Nanobody variants against a bacterial putative pterin-4-alpha-carbinolamine dehydratase

The starting design is a 126-residue nanobody (VHH) that sits against the strands and an adjoining loop of its target, a putative pterin-4-alpha-carbinolamine dehydratase from bacteria. Every structure and binding effect described here is predicted by computation, not measured.

Target sequence: MPARDALTDKQIDAALPEGWRRIQAEIGNRISREFRFANFRTAMGFIVRVGFEAEAMDHHPELFNVYDRVAVALTTHDAGDRVTETDLELARRIDALAD

Starting design: EVQLVESGGGLVQPGGSLRLSCAASGFTFSSNTMSWVRQAPGKGLEWIGRIDDGGTTKYNPSLKSLVTISRDNSKNTLYLQMNSLRAEDTATYYCARSNGYNLLIALIFFGDRDQWGQGTTVTVSS

Predicted structure:
């Protein structure tokens, strides 16, 4: 079970998967990545598969979709809207879905 | 069409001060919350602070002692005053007409440069 304690910026940077970046926002910190697909149908299929991974981990992303683009942002709300090892693990699972 | 144009960046020595401006057009500036964000080279995006239509400010706690946000509604201009600048404050600075989740969404899609201007670059020379 991945830890749900807030990570430092250095810890995040050491483990952050390629293509993901840190965002320090007013409403808390996220790691995020934008994915682009051939069309809306393929993007929607990815979103559904992300949903299955999120349910399996009982840890859910913020998702935004415009046509063939899907943005994924991850944070742990009960860690004070900070990034945790659980967020990093879900990011890795989401990346595997885009391959 | 909404336009936000940042200016006032440049080279400054450590310990120095700089005032950035953001000229706004295409919307009712005086009724909008405005934000400043920055991105250091090779780093993530960092929210600096916001100022609402009544002039009330909120700052990123890590930057609160270094920055002051103000606005002049008669000139449709947003300002960022920065003091005691350090090398880690080297970044491109952007203004935005957003707060809360709207700004988070804009930051997530930041790599789509169609949504953002060029910003103004501040270099703090060591």
């Amino acid at each position: 079970m991945p830890a749900r304690d807030a990570l430092t910026d250095k810890q995040i940077d050491a483990a952050l998967p390629e293509g993901w970046r840190r965002i320090q926002a007013e409403i808390g910190n996220r790691i995020s990545r934008e994915f682009r697909f051939a069309n809306f149908r393929t993007a929607m299929g990815f979103i559904v598969r992300v949903g299955f991974e999120a349910e399996a981990m009982d840890h859910h992303p913020e998702l935004f979709n415009v046509y063939d683009r899907v943005a994924v942002a991850l944070t742990t709300h009960d860690a004070g809207d900070r990034v945790t090892e659980t967020d990093l693990e879900l990011a890795r699972r989401i990346d595997a879905l885009a391959d | 069409e909404v336009q936000l144009v940042e200016s006032g960046g440049g080279l400054v020595q450590p310990g120095g001060s700089l005032r950035l401006s953001c000229a706004a057009s295409g919307f009712t500036f005086s009724s909008n919350t405005m934000s400043w964000v920055r991105q250091a080279p090779g780093k993530g995006l960092e929210w600096i602070g916001r100022i609402d239509d009544g002039g009330t400010t909120k700052y990123n706690p890590s930057l609160k002692s270094l920055v002051t946000i103000s606005r002049d509604n008669s000139k449709n201009t947003l300002y960022l005053q920065m003091n005691s600048l350090r090398a880690e404050d080297t970044a491109t600075y952007y203004c935005a007409r957003s707060n809360g989740y709207n700004l988070l969404i804009a930051l997530i899609f930041f790599g789509d440069r169609d949504q953002w201007g060029q910003g103004t670059t501040v270099t703090v020379s060591s």

Numbering runs sequentially along each chain, without an antibody scheme. The binder's framework residues L45 and W47 pair backbone to backbone with the target strand carrying R22 and Q24. In CDR2, R50 and K58 form salt bridges with target E26. CDR3 lays L104, I105, L107, I108 and F109 over a largely nonpolar target surface that includes I23, I27, F64, A71 and A73, while binder D112 pairs with target R69. Each variant is made from and compared with the baseline, meaning the best design so far.

1. Y101→L replaces a CDR3 tyrosine that rests against target I27 and hydrogen bonds to target E62. The predicted effect is neutral, and the baseline stays. Leucine makes no lasting contact, while binder K43 gains a salt bridge with target D13. Either the tyrosine contributes little or the new pair offsets its loss.

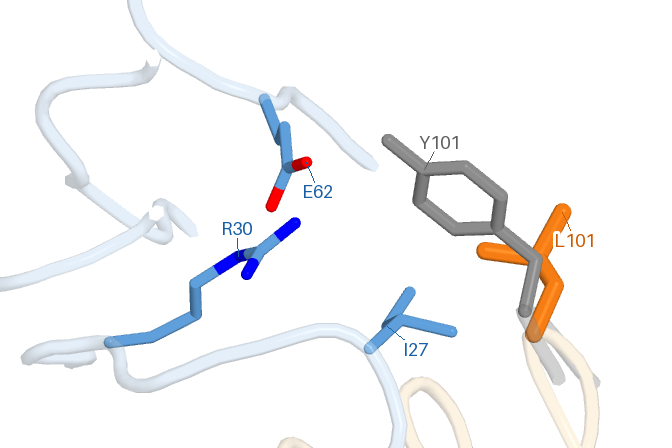
Y101→L near target I27, R30 and E62, with the old side chain gray, the new one orange and target residues blue. Dashes in these pictures mark polar contacts in a single prediction; some don't hold up in repeat predictions, and the text doesn't count them.

2. G100→W puts a large ring in place of a CDR3 glycine that only grazes target E26 and I27. The predicted effect is negative, with no reliable bound arrangement. There may be too little room, or the loop may need glycine's flexibility.

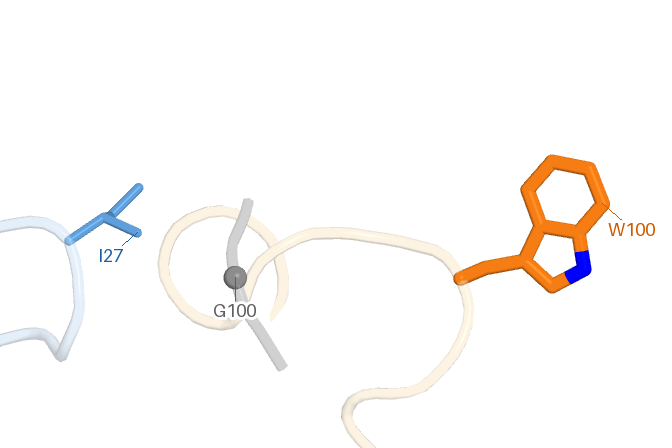
G100→W laid onto the baseline pose, beside target I27.

3. F109→Y adds a hydroxyl to the CDR3 ring lying against target E34, F64, R69 and A71. The prediction is neutral, so phenylalanine stays. Tyrosine keeps those contacts and adds a hydrogen bond to the backbone of target F64, which may only repay the cost of taking the hydroxyl out of water.

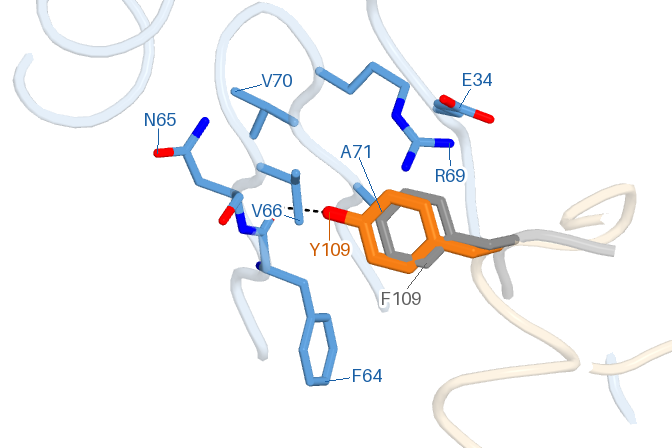
F109→Y among target E34, F64, V66, R69 and A71.

4. R50→H changes the CDR2 arginine that lies against target E26 and forms a salt bridge with it. Here the predicted effect is negative, and the complex cannot be placed with confidence. That leaves it unclear whether the cost comes from removing arginine or from accommodating histidine's ring.

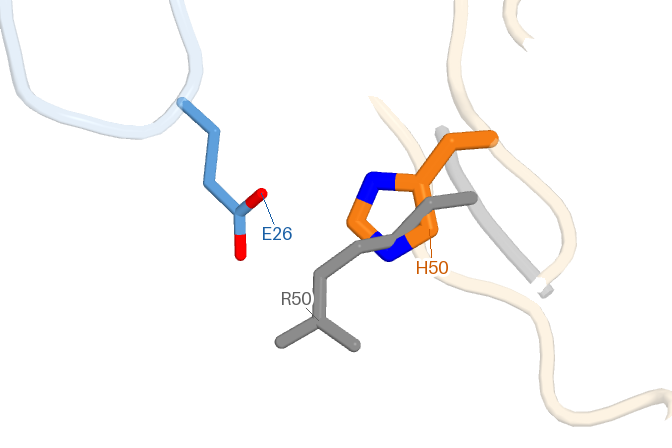
R50→H beside target E26.

5. L104→D swaps a CDR3 leucine touching target I27 and R30 for a short acid. The result is a negative predicted effect, with no dependable pose. Although aspartate could in principle pair with the target's arginine, the site probably prefers a nonpolar side chain.

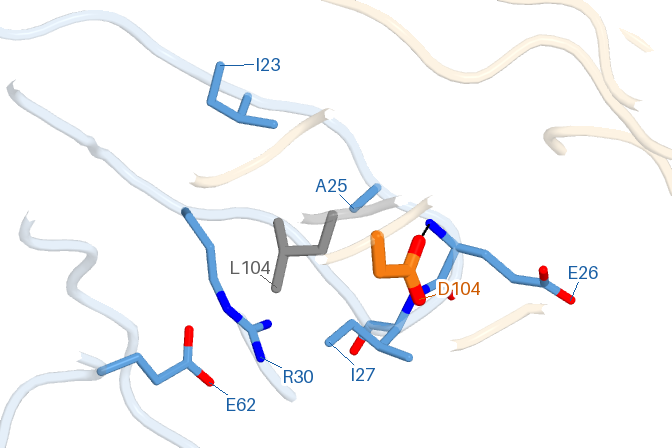
L104→D with target I23, I27, R30 and E62.

6. L104→V shortens that same leucine, against target I27 and R30, while keeping it nonpolar. Its predicted effect is negative too, and no clear pose emerges. Being hydrophobic seems insufficient, perhaps because valine branches next to the backbone and lacks leucine's reach.

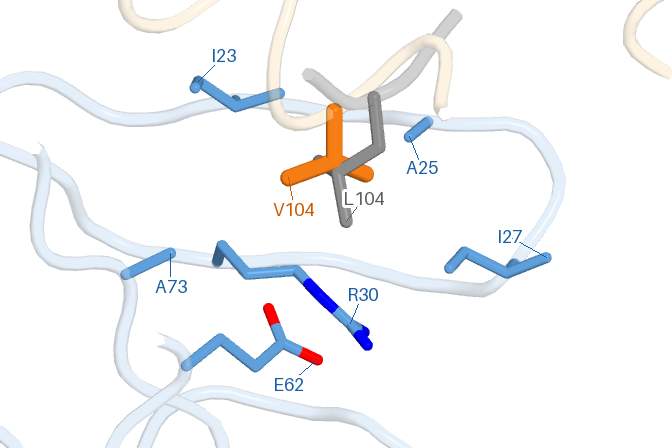
L104→V with target I23, A25, I27 and R30.

7. L107→G removes a CDR3 side chain that leans on target I23, at a position whose backbone hydrogen bonds to target R21. The effect is predicted to be negative, and the binder's placement becomes uncertain. Glycine likely gives up packing and loosens the loop.

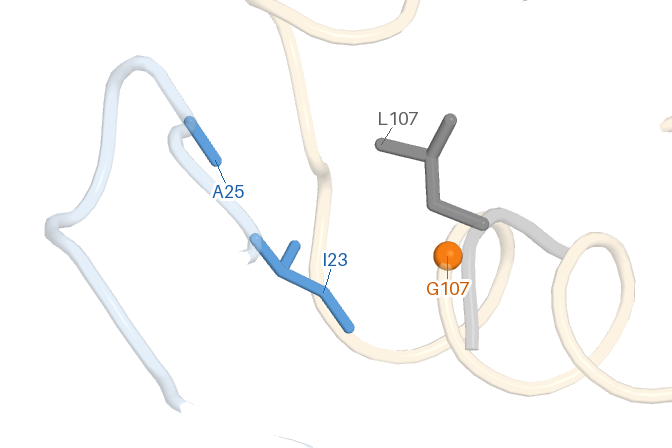
L107→G near target I23 and A25.

8. Y101→A trims away the ring that meets target I27 and E62. The computed effect is neutral, and the mutation is not carried forward. Alanine just brushes target E26, and binder K43 again pairs with target D13. Together with the leucine variant, this suggests that the tyrosine is dispensable in this baseline.

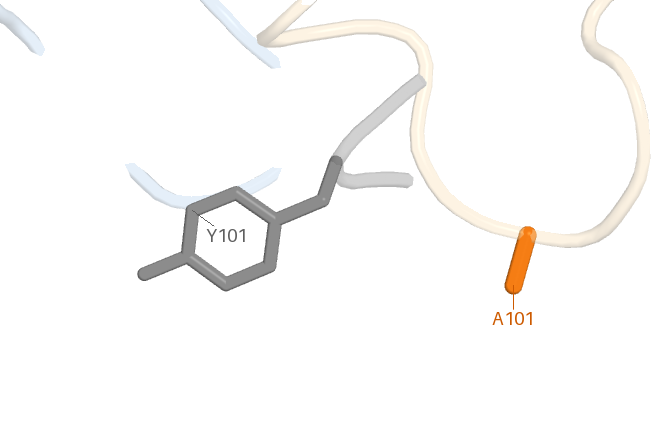
Y101→A with the old binder laid onto the new pose and no target residue close enough to draw.

9. L107→P introduces proline where leucine contacts target I23 and, through its backbone, target R21. This comes out negative in the prediction, without a trustworthy pose. Glycine and proline have opposite effects on flexibility, so their shared loss of leucine's packing is a plausible cause, though either could also distort the loop.

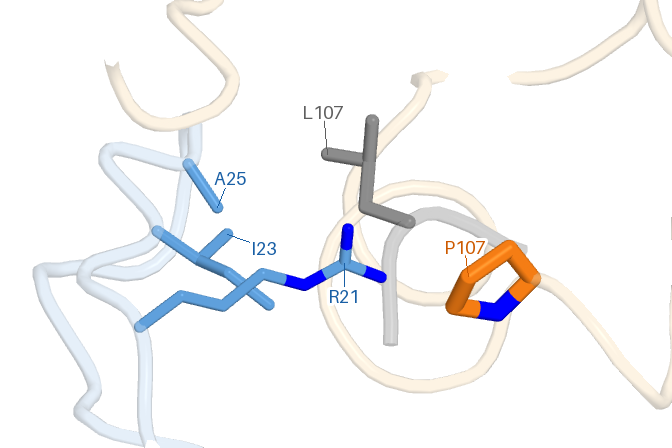
L107→P laid onto the baseline pose, near target R21, I23 and A25.

10. I108→L moves the branch point of a CDR3 residue that touches target I23, S32, A71 and A73 and makes a backbone hydrogen bond to target R21. The predicted effect is positive, and this becomes the baseline. Leucine keeps target A71 and A73 and reaches F64, giving up the other contacts. Since the two side chains are equal in size, a better fit of shape is the likely reason.

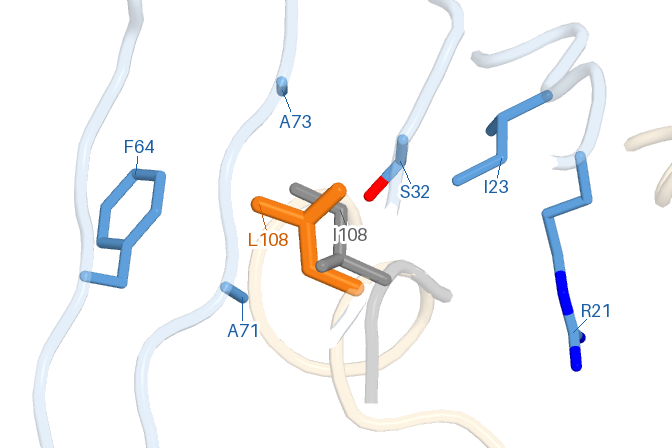
I108→L among target R21, I23, S32, F64, A71 and A73.

11. F109→M puts a flexible chain in place of the ring against target E34, F64, R69 and A71. The modelled effect is negative. Methionine loses target A71, and binder L108 loses target F64, although the backbone of binder L107 gains a hydrogen bond to target R21. A flat ring probably fills this site better and supports its neighbour.

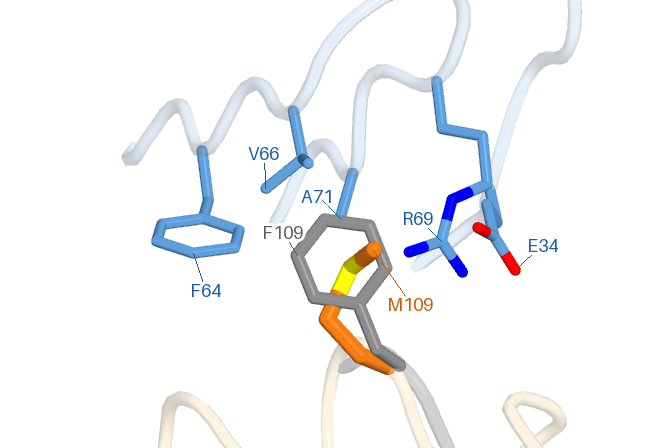
F109→M with target E34, F64, V66, R69 and A71.

12. F110→P replaces a CDR3 phenylalanine that rests on target R21 in this baseline. The predicted effect is strongly negative. Proline still touches that arginine, and the backbones of binder L107 and L108 gain hydrogen bonds to it. However, binder L104 loses target R30 and binder L108 loses target A73, which suggests that the loop shifts to a poorer fit.

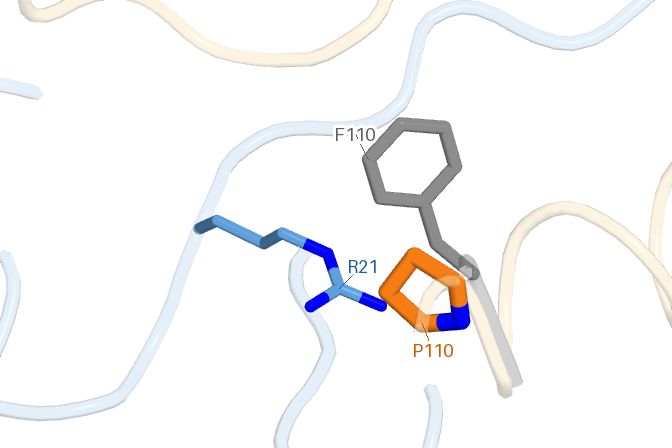
F110→P beside target R21.

13. F109→D places an acid where the ring meets target E34, F64, R69 and A71. A large negative effect is predicted, with no credible pose. Aspartate presumably sacrifices the ring's packing while bringing a like charge near target E34.

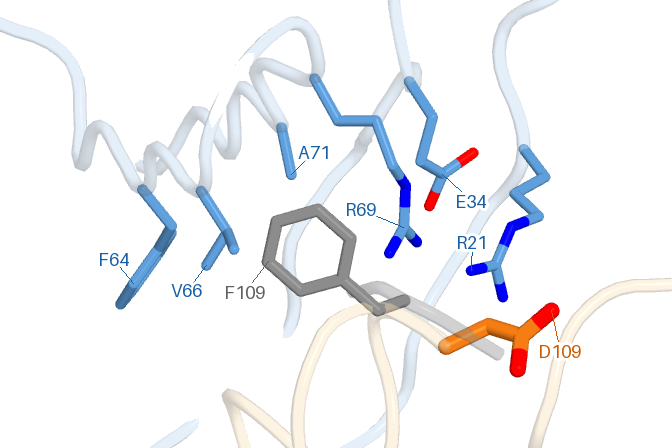
F109→D with target R21, E34, F64, R69 and A71.

14. L108→W enlarges the leucine seated on target F64, A71 and A73. The prediction is strongly negative, and the bound arrangement is uncertain. A site that distinguishes leucine from isoleucine probably cannot accommodate tryptophan.

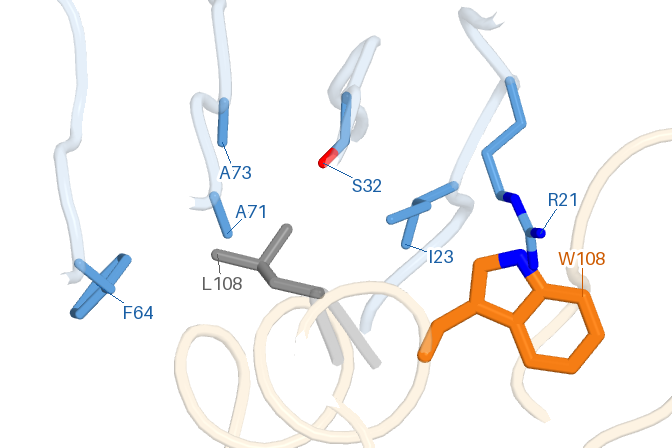
L108→W laid onto the baseline pose, among target I23, S32, F64, A71 and A73.

15. I105→L changes the branching of a CDR3 residue in contact with target F64. This gives a negative predicted effect. Leucine touches the same residue, so the contacts do not explain the difference. The swap that helps at binder position 108 does not transfer here.

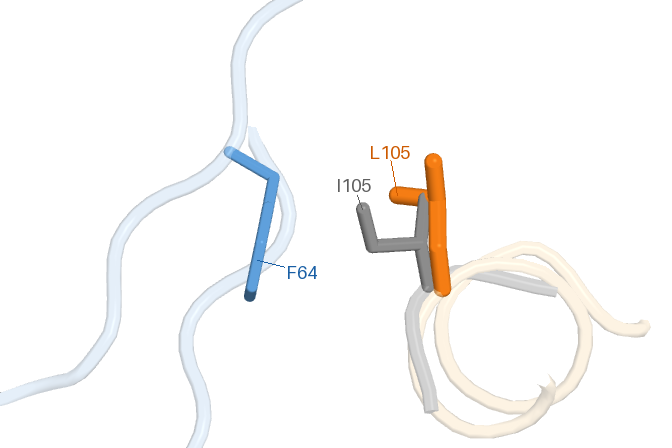
I105→L beside target F64.

16. G111→D adds an acid at a CDR3 position with no stable target contact. The predicted effect is positive, and the mutation joins I108→L in the baseline. Aspartate forms a salt bridge with target R21, which probably outweighs the like charge of nearby target E34. Binder L45 and Y101 also gain packing on target I23 and E62 respectively, while binder F109 loses target R69.

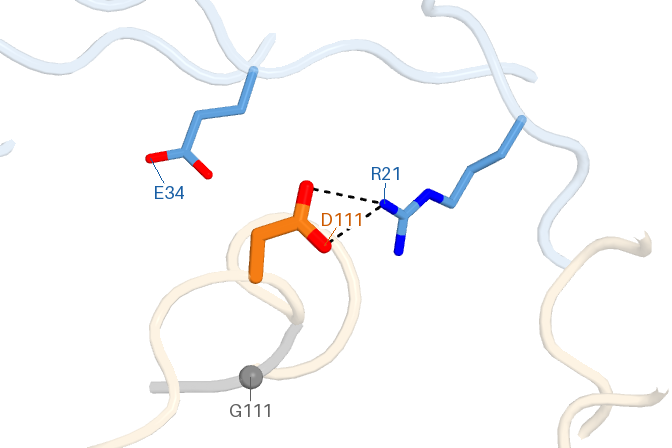
G111→D with target R21 and E34.

17. F110→V replaces a ring that now only skims target R21. The computed effect is strongly negative. Valine sits against that arginine, and the backbones of binder L107 and L108 hydrogen bond to it, but the salt bridge from binder D111 disappears. Binder Y101 also loses packing on target E62, and binder K43 approaches the like charge of target R22. As with proline, the changes spread, suggesting that phenylalanine helps hold the loop's shape.

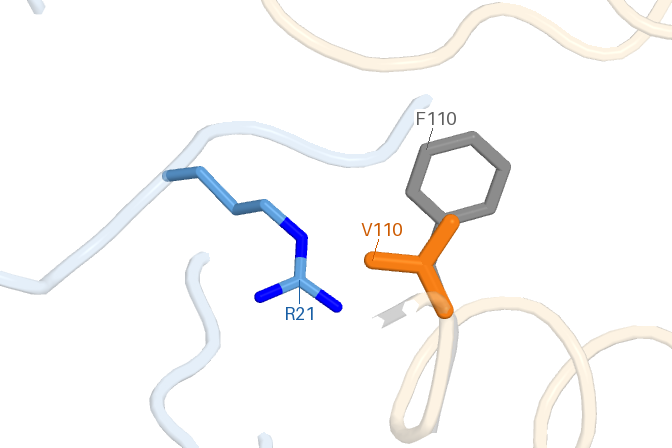
F110→V beside target R21.

18. R50→S puts a small polar residue in place of the arginine paired with target E26. The effect is predicted to be positive, making this the new baseline. Serine hardly reaches the glutamate, but the backbone of binder G100 now hydrogen bonds to it, and binder K43 pairs with target D13. A small side chain may let the target loop settle against CDR3 in a way that histidine does not, though the two are tested on different baselines.

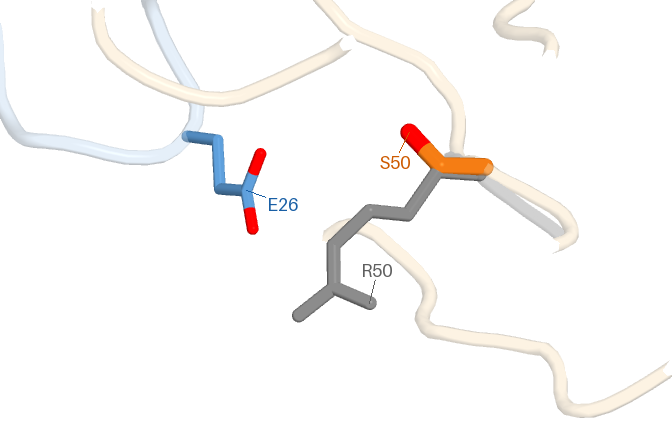
R50→S beside target E26.

19. L104→V shortens the leucine against target I27 and R30, this time in the updated baseline. The predicted effect is strongly negative, with no reliable pose, so leucine stays. The mutations accepted elsewhere apparently do not relieve the need for its length and shape.

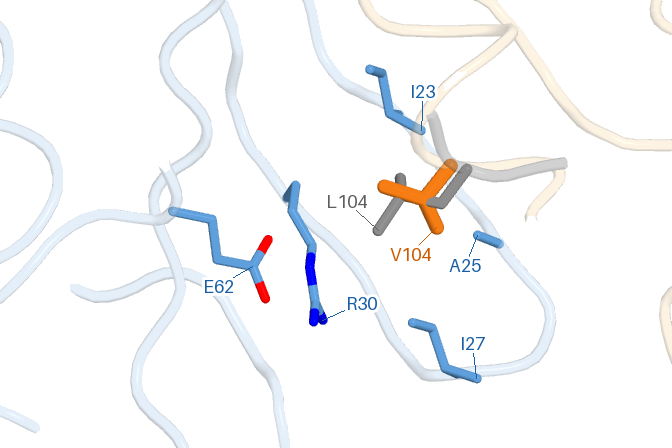
L104→V with target I23, A25, I27, R30 and E62.

The best design overall is variant 18, carrying R50→S/I108→L/G111→D. Relative to the start, its predicted effect on binding is strongly positive, and its interface is modelled with confidence.

Final design: EVQLVESGGGLVQPGGSLRLSCAASGFTFSSNTMSWVRQAPGKGLEWIGSIDDGGTTKYNPSLKSLVTISRDNSKNTLYLQMNSLRAEDTATYYCARSNGYNLLIALLFFDDRDQWGQGTTVTVSS

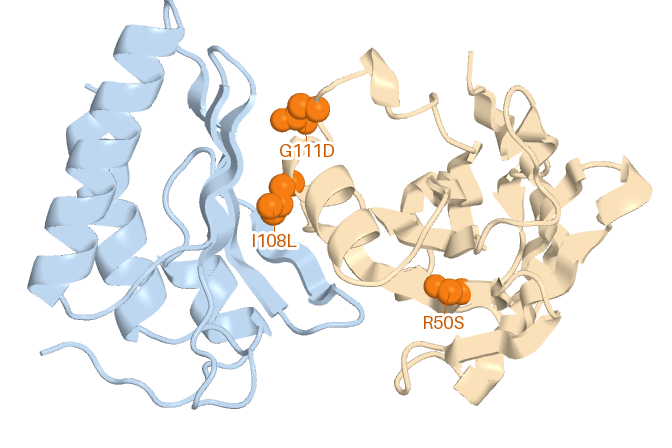
The whole final complex, with the target pale blue, the binder pale orange and the side chains of R50→S/I108→L/G111→D as orange spheres.

Against this target, the predictions favor a closely fitted hydrophobic CDR3. That means leucine at binder position 104 against target I27 and R30, isoleucine at 105 against target F64, leucine at 107 against target I23, and leucine at 108 over target F64, A71 and A73. Binder position 109 does best with an aromatic ring, either phenylalanine or tyrosine. Position 110 favors phenylalanine despite its modest direct contact, whereas 101 tolerates leucine or alanine in the starting design.

Around that core, the favored binder keeps the backbone pairing of L45 and W47 with the target strand. It offers acids at 111 and 112 to target R21 and R69, and lysines at 43 and 58 to target D13 and E26, with a small serine at 50. The predictions argue against tryptophan at 100 or 108, aspartate or valine at 104, leucine at 105, glycine or proline at 107, methionine or aspartate at 109, proline or valine at 110, and histidine at 50. They also discourage trading the fit of CDR3 for extra hydrogen bonds, since several variants gain backbone bonds to target R21 and still fare worse.